Shaping an antibody to a phage tail assembly protein

How can an antibody grip a surface where greasy side chains lie among charged ones? That is the problem posed by this largely helical site on a phage tail assembly protein from Campylobacterales. Covering nonpolar surface is generally favorable, but a polar group that loses its water needs a new partner.

Target, possibly one domain of the protein: MARKAKVIKFEEPIIVGGKEIKEVSMRVPKGKDLKAVSHIVDTHERDMTMVSNLCDLNATMNDFDEMDGKELQQLKKELIVFLT

Starting antibody Fv: VH: QVQLQESGPGLVKPSETLSLTCAVSGYSITDDYYLGWIRQPPGKGLEWIGSIIGFEFTYYNPSLKSRVTISVDTSKNQFSLKLSSVTAADTAVYYCAGGRMGELGKENWGQGTLVTVSS VL: QSVLTQPPSVSAAPGQKVTISCSGSSSKKNLGLISWYQQLPGTAPKKLIYDSSKRPSGIPDRFSGSKSGTSATLGITGLQTGDEADYYCGTVDSGLIHVFGGGTKLEIK

Predicted complex (target, then binder):
Amino acid sequence: MARKAKVIKFEEPIIVGGKEIKEVSMRVPKGKDLKAVSHIVDTHERDMTMVSNLCDLNATMNDFDEMDGKELQQLKKELIVFLT
Amino acid sequence: QVQLQESGPGLVKPSETLSLTCAVSGYSITDDYYLGWIRQPPGKGLEWIGSIIGFEFTYYNPSLKSRVTISVDTSKNQFSLKLSSVTAADTAVYYCAGGRMGELGKENWGQGTLVTVSS
Amino acid sequence: QSVLTQPPSVSAAPGQKVTISCSGSSSKKNLGLISWYQQLPGTAPKKLIYDSSKRPSGIPDRFSGSKSGTSATLGITGLQTGDEADYYCGTVDSGLIHVFGGGTKLEIK
Repeated sequence: MARKAKVIKFEEPIIVGGKEIKEVSMRVPKGKDLKAVSHIVDTHERDMTMVSNLCDLNATMNDFDEMDGKELQQLKKELIVFLT
Repeated sequence: QVQLQESGPGLVKPSETLSLTCAVSGYSITDDYYLGWIRQPPGKGLEWIGSIIGFEFTYYNPSLKSRVTISVDTSKNQFSLKLSSVTAADTAVYYCAGGRMGELGKENWGQGTLVTVSS
Repeated sequence: QSVLTQPPSVSAAPGQKVTISCSGSSSKKNLGLISWYQQLPGTAPKKLIYDSSKRPSGIPDRFSGSKSGTSATLGITGLQTGDEADYYCGTVDSGLIHVFGGGTKLEIK
């Protein structure tokens, strides 16, 4: 069975670009998604930029830095599930 | 079926570089790999050394990071470990492990190779 | 997660059941995804459980895994003498750093 995008519903909305977002759909990462961020040296920035791309968030690193830890961990956990 | 096999010198002198290669068969390394090295000192537990993921993204155990390099040679379908400035504490069985990205529920391990660090 | 703690050993008789615990270093941090490995004497580790509770193909259902916030448990029922081995838990954190527990020796008596 092919893996499919994961819908992540937030208990509290996240704020991206000043807008509230209650859920996202994270695409399954493919080689092109890794390639798109391969120029980024800092591994945290690289992984969060990949999350932003996979969820179509157009988020800045500041948006992630200001995000509540629970919702940030929901996003990170799903990336880890997809990669491992 | 994916198979992994370690190779390299079994004896390394202190202060030199430990260098191992893992040959991968049953799967062609392209851009969807998640591969790693783990070691186990005799009679001790497992210690993760590092991983390399597609497009050569590397992640290293913080305790070893300054001395570790993991790389992939896609033309040979192999990946490697270099551990610099070794001491007797680096004596261990070294395993390579992994598989395709997103499929580590089906990860494969090599049989392991003992590397002894001794004068 | 910097440390995973396991009991050094557990023992049980053939046919019985046993559990092996795996705890993180802080009671306030949730564990990430947990894997369990069996290492028979003289062999490479073999994955028994991934994603905290899933079994790879070929692993019998008498091996089970569970996770509750800060700890994880491997359960083994119907113990056989061939289950005598070292058992390791492992996790991957949000930075893709892997950590193993110290290992638990299962003795079948």

All structures and outcomes here come from computation, not experiment. Antibody residues carry the prefix VH or VL, and residues without one belong to the target. Numbering runs sequentially along each chain. Each variant is compared with the reference, the best design so far.

Problem: VH M101, in CDR-H3, rests against L34 and L83. What does VH M101R do?

Solution: The variant ranks lower, and its pose is uncertain. In these surroundings, a charged side chain may be a poor replacement for methionine beside the leucines.

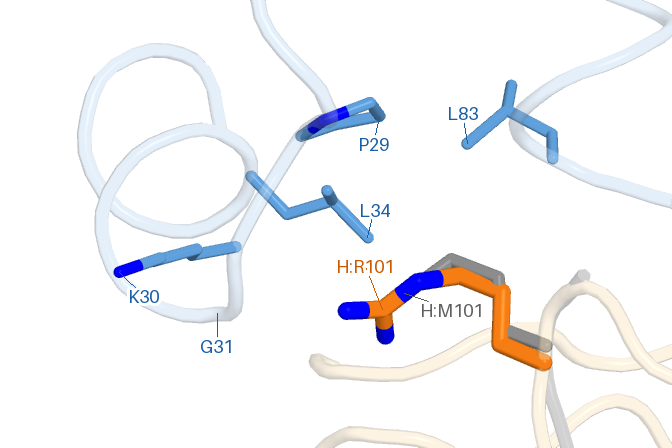
VH M101R is shown near P29, K30, G31, L34 and L83, with the old side chain gray, the new one orange and target residues blue. The close-ups each come from a single predicted structure, whose polar contacts are dashed; the text follows the consensus of the predictions, so the two can differ.

Problem: VH Y59, in CDR-H2, touches T43 and hydrogen-bonds to R46 and D47. How does VH Y59H compare?

Solution: The ranking is about level, so the reference stays. Histidine gives up T43 but keeps the hydrogen bonds, suggesting that a smaller polar side chain can serve here.

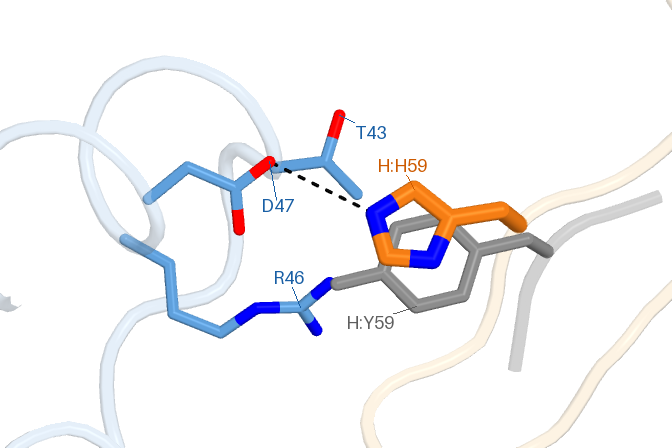
VH Y59H is shown with T43, R46 and D47.

Problem: VH F57 lies against L34, V37, S38 and R46, while VH L104 touches T84 and bonds to it backbone to backbone. VH D31 grazes G31, and VH G105 grazes T84. What follows from VH D31G, F57H, L104Q and G105N together?

Solution: This combination ranks lower and has no dependable pose. Making two hydrophobic contact residues polar could be the cost, though no substitution is tested alone.

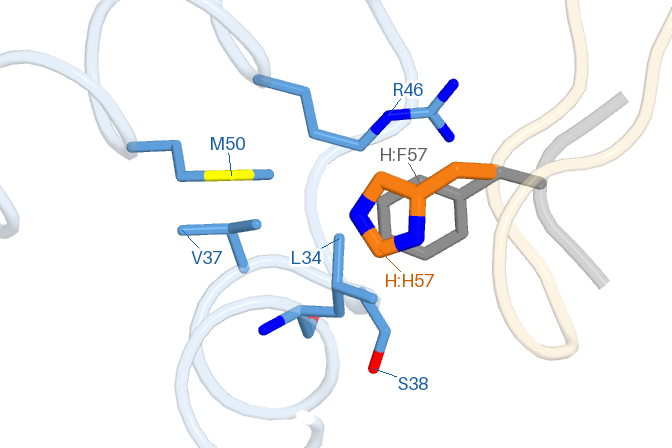
VH F57H is shown with L34, V37, S38, R46 and M50.

Problem: VH Y34, in CDR-H1, covers L83 and T84, and the backbone of VH G102 bonds to that of L83. How does VH Y34G with G102E fare?

Solution: It ranks far lower, with no reliable placement on the target. Removing the ring may leave a gap, or glutamate may crowd a loop that needs glycine's small size and flexibility.

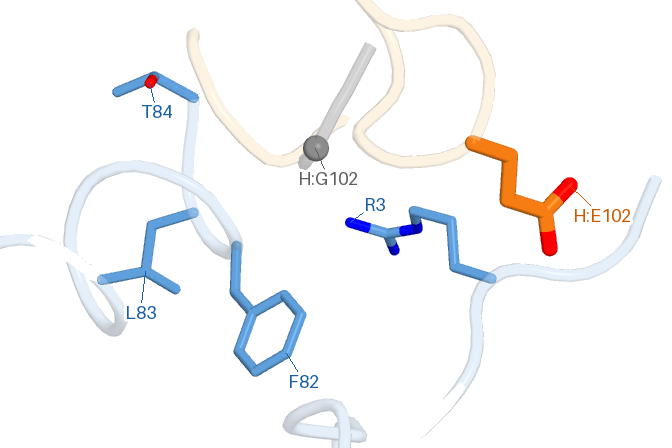
VH G102E, laid onto the reference pose, is shown with R3, F82, L83 and T84.

Problem: VH F55 sits against G31, L34 and K35, and VH F57 also covers L34. VH G102 makes its backbone bond to L83. What happens with VH F55E, F57M and G102T?

Solution: The result ranks far lower, and the pose is again unsettled. Stripping both rings from around L34 and replacing the glycine are each plausible causes.

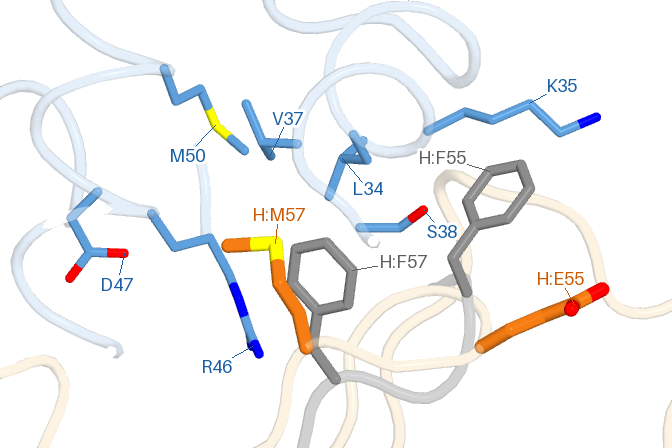
VH F55E and F57M are shown with L34, K35, V37, S38, R46, D47 and M50.

Problem: VL S94, in CDR-L3, touches only K76. What is the effect of VL S94L?

Solution: The variant ranks higher and becomes the reference. Leucine spans Q73, K76 and K77, and VL L33 gains contact with I80. Lysine has a long hydrocarbon stem beneath its charge, which probably gives leucine a surface to rest on.

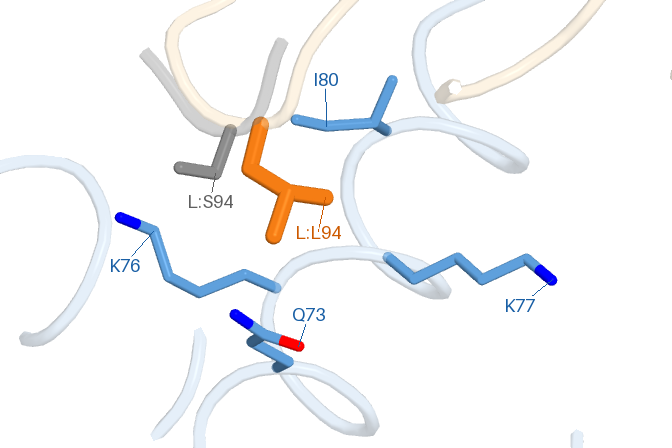
VL S94L is shown with Q73, K76, K77 and I80.

Problem: VH I53 has no steady contact, and VL N30 only brushes Q73. VH M101 and VH L104 retain their contacts with the leucines and T84, respectively. What comes of VH I53Y, M101R and L104R with VL N30W?

Solution: Together they rank higher, and all are carried forward. VH Y53 takes over L83 and T84 from VH Y34, while VL W30 covers K77 and I80. VH R104 hydrogen-bonds to T84 and the backbone of V81. VH R101 touches L83 and makes backbone-involving hydrogen bonds with R3 and P29, despite sharing R3's positive charge. Since VH M101R alone ranks lower, its new neighbors may accommodate it or simply outweigh its cost.

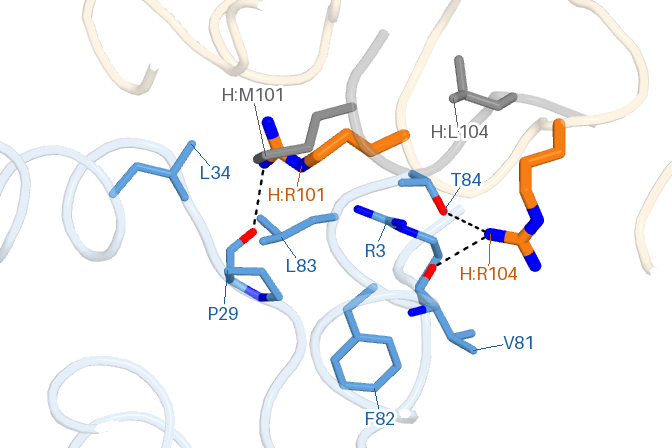
VH M101R and L104R are shown with R3, P29, L34, V81, F82, L83 and T84.

Problem: VH F57 now lies against L34, V37, R46 and M50, whereas VL S52, in CDR-L2, makes no lasting contact. Where does VH F57Y with VL S52A rank?

Solution: It ranks higher, making this the new reference. Tyrosine preserves the ring's contacts and adds a hydrogen bond to D47, while the alanine stays off the target. The hydroxyl is the likelier explanation, although the substitutions are not separated.

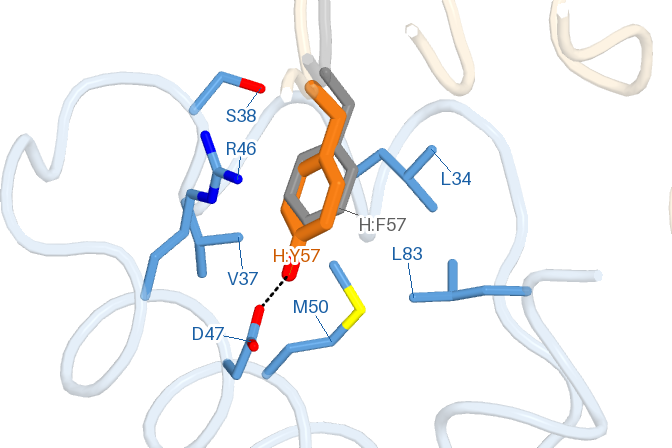
VH F57Y is shown with L34, V37, S38, R46, D47, M50 and L83.

Problem: VH R104 touches T84 and hydrogen-bonds to it and to the backbone of V81. What does the reversion VH R104L do?

Solution: This single substitution ranks far lower. Leucine still touches T84, but the hydrogen bonds vanish, and added VL contacts with I80 and V81 do not compensate. Arginine's reach and hydrogen-bond donors appear well suited to this end of the target chain.

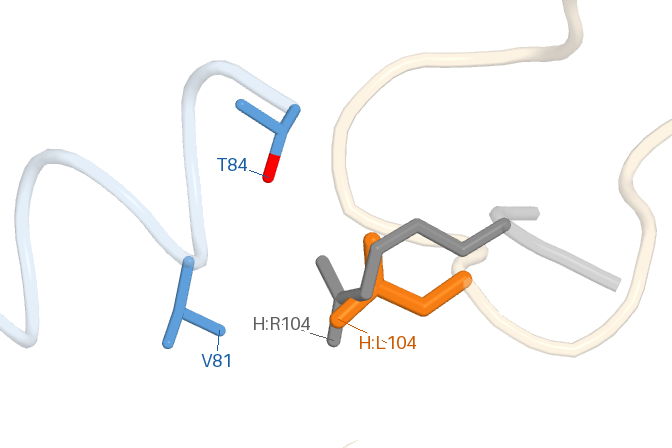
VH R104L is shown with V81 and T84.

Problem: VL W30 covers K77, I80 and V81, and VL L94 covers Q73, K76 and K77. How do VL W30E and L94E fare beside these lysines?

Solution: The pair ranks far lower. VL E30 forms a salt bridge with K77 but leaves I80 and V81, and VL E94 keeps only K76. VH Y57 also loses its bond to D47. An exposed salt bridge probably cannot repay so much lost packing.

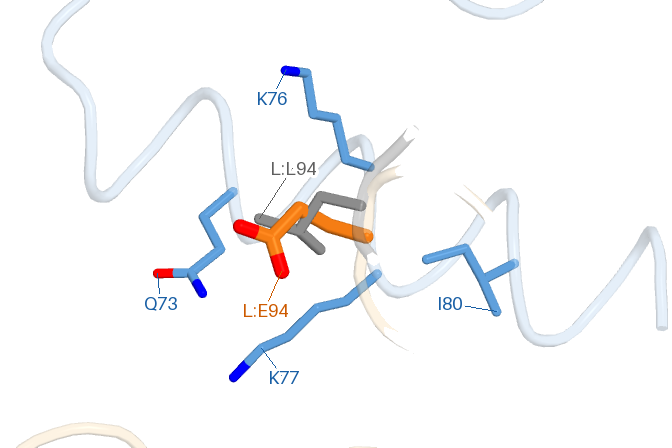
VL L94E is shown with Q73, K76, K77 and I80.

Problem: VH E56 touches S38, while VH E107 and VL G95 have no steady partners. What results from VH E56L and E107F with VL G95N?

Solution: The variant ranks lower. VH F107 reaches T84 and VL N95 skims K76, but VH L56 loses S38. VH Y53 also lets go of T84, and VH Y57 of V37. The new bulk may disturb existing contacts more than it adds to them.

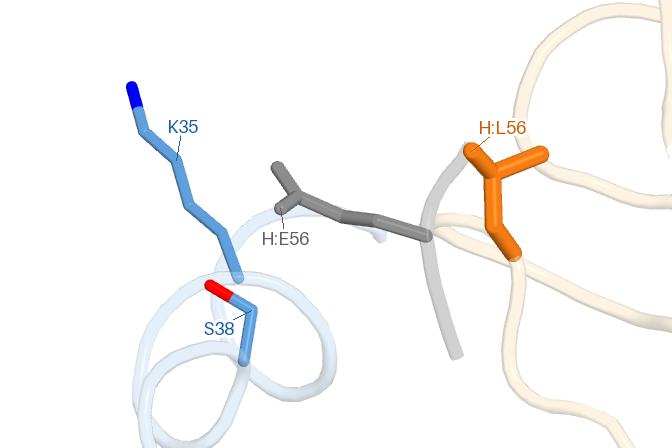
VH E56L is shown with K35 and S38.

Problem: VH Y34 and VH E103 now only graze T84, and VH Y59 touches and hydrogen-bonds to D47. What about VH Y34S, Y59N and E103D?

Solution: The trio ranks higher and replaces the reference. VH S34 bonds to the backbone of L83 and VH N59 to R46, while VH D103 still hardly meets T84. VH G102 gains a backbone bond with F82. Shorter side chains may let the loops settle closer, though the credit cannot be divided.

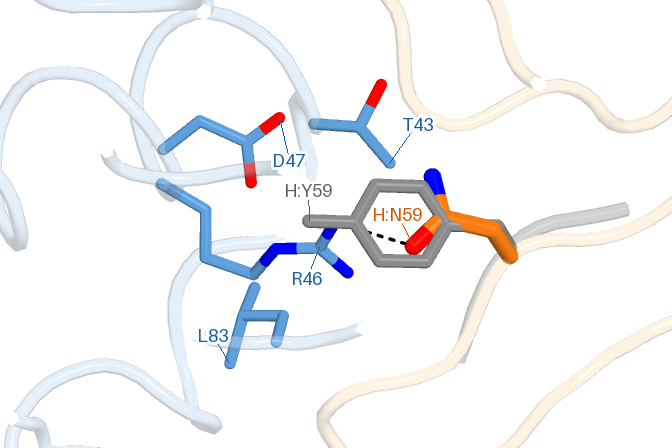
VH Y59N is shown with T43, R46, D47 and L83.

Problem: The backbone of VH T58 bonds to R46, as does VH N59. VH R101 touches L34 and L83 and bonds through its backbone to R3, and VL L33 touches V81. How do VH T58Y, N59D and R101Y with VL L33I compare?

Solution: They rank far lower. VH Y58 keeps the backbone bond, VH D59 forms a salt bridge with R46, and VL I33 adds I80. However, VH Y101 touches R3 and L83 without the hydrogen bond or L34, and VH F55 slips off G31 and L34. Uncovering L34 may outweigh the gains.

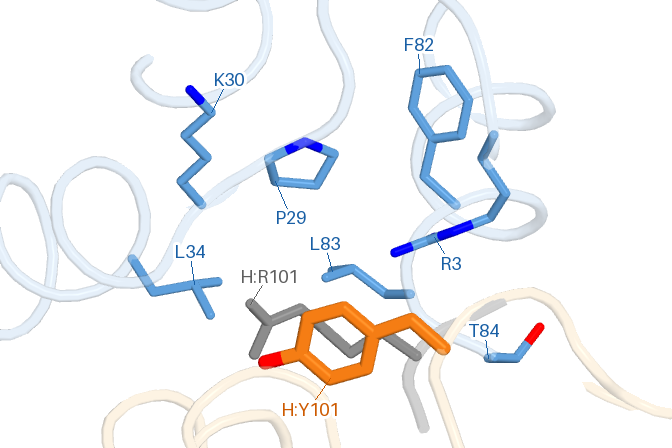
VH R101Y is shown with R3, P29, K30, L34, F82, L83 and T84.

Problem: VH D32 brushes R3, VH Y53 covers L83 and T84, VH R104 bonds to V81 and T84, and VL L96 rests on I80. What happens with VH D32L, Y53R and R104G plus VL L96Q?

Solution: The design ranks far lower, and no trustworthy pose emerges. Losing the arginine's bonds is a likely contributor, given the earlier reversion, and two packing residues also become more polar.

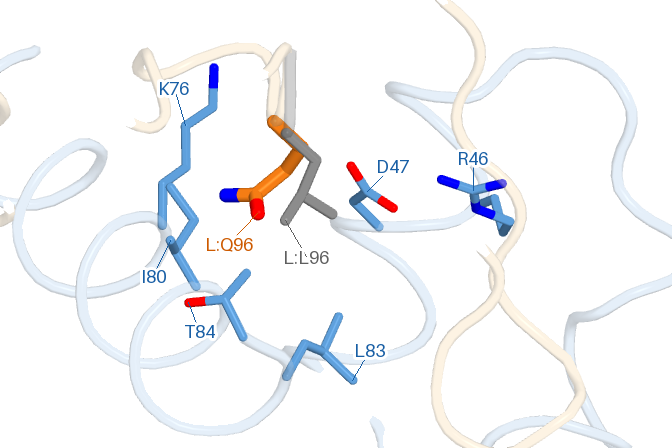
VL L96Q, laid onto the reference pose, is shown with R46, D47, K76, I80, L83 and T84.

Problem: VH Y57 lies against L34, V37, R46, M50 and L83 and bonds to D47. VH R104 still bonds to V81 and T84. Where does VH Y57W with R104M land?

Solution: It ranks far lower. Tryptophan covers the same residues and methionine touches T84, but neither retains the hydrogen bonds. Packing alone seems insufficient, although the loss at VH 104 could explain the drop by itself.

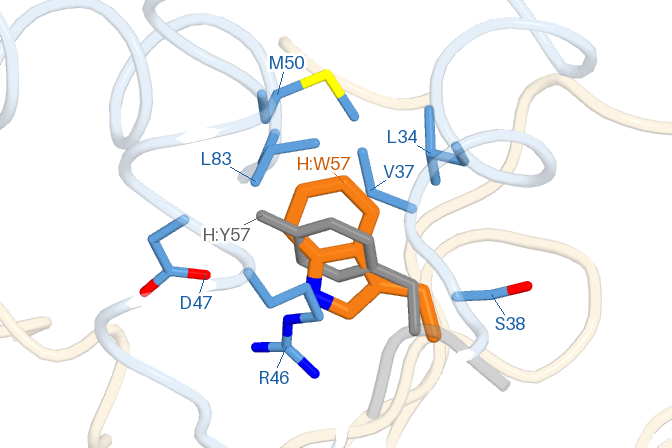
VH Y57W is shown with L34, V37, S38, R46, D47, M50 and L83.

The best design overall carries VH Y34S, I53Y, F57Y, Y59N, M101R, E103D and L104R, with VL N30W, S52A and S94L. It ranks far higher than the start, and its interface is predicted with confidence.

Final antibody Fv: VH: QVQLQESGPGLVKPSETLSLTCAVSGYSITDDYSLGWIRQPPGKGLEWIGSIYGFEYTNYNPSLKSRVTISVDTSKNQFSLKLSSVTAADTAVYYCAGGRRGDRGKENWGQGTLVTVSS VL: QSVLTQPPSVSAAPGQKVTISCSGSSSKKWLGLISWYQQLPGTAPKKLIYDASKRPSGIPDRFSGSKSGTSATLGITGLQTGDEADYYCGTVDLGLIHVFGGGTKLEIK

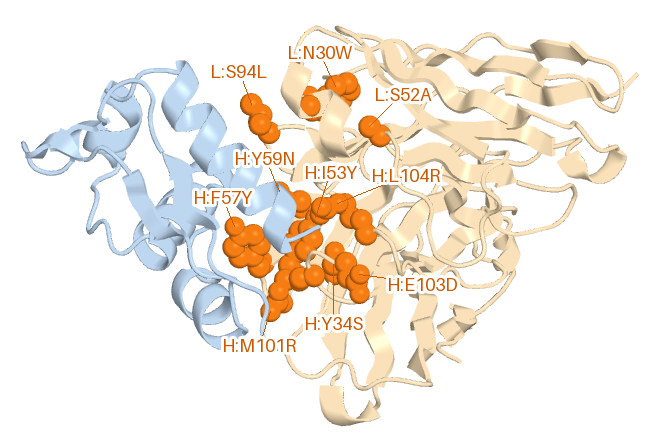
The final complex shows the target in pale blue, the antibody in pale orange and the substituted side chains as orange spheres.

What does this target want from a binder? The predictions favor aromatic rings at VH 53, 55 and 57 over the patch around L34 and L83, with tyrosine at VH 57 also reaching D47. They favor arginine at VH 104 for its hydrogen bonds to V81 and T84, small polar residues at VH 34 and 59, and glycine at VH 102 for backbone pairing. Along the helix from Q73 to V81, they favor hydrophobic side chains, notably leucine at VL 94, supported by VL L33, V92 and L96.

The support is clearest for VH R104 and VL L94, each tested alone, while arginine at VH 101 appears to depend on its company. The predictions argue against trading packing for salt bridges, uncovering L34, or replacing VH R104 with a side chain that cannot donate hydrogen bonds.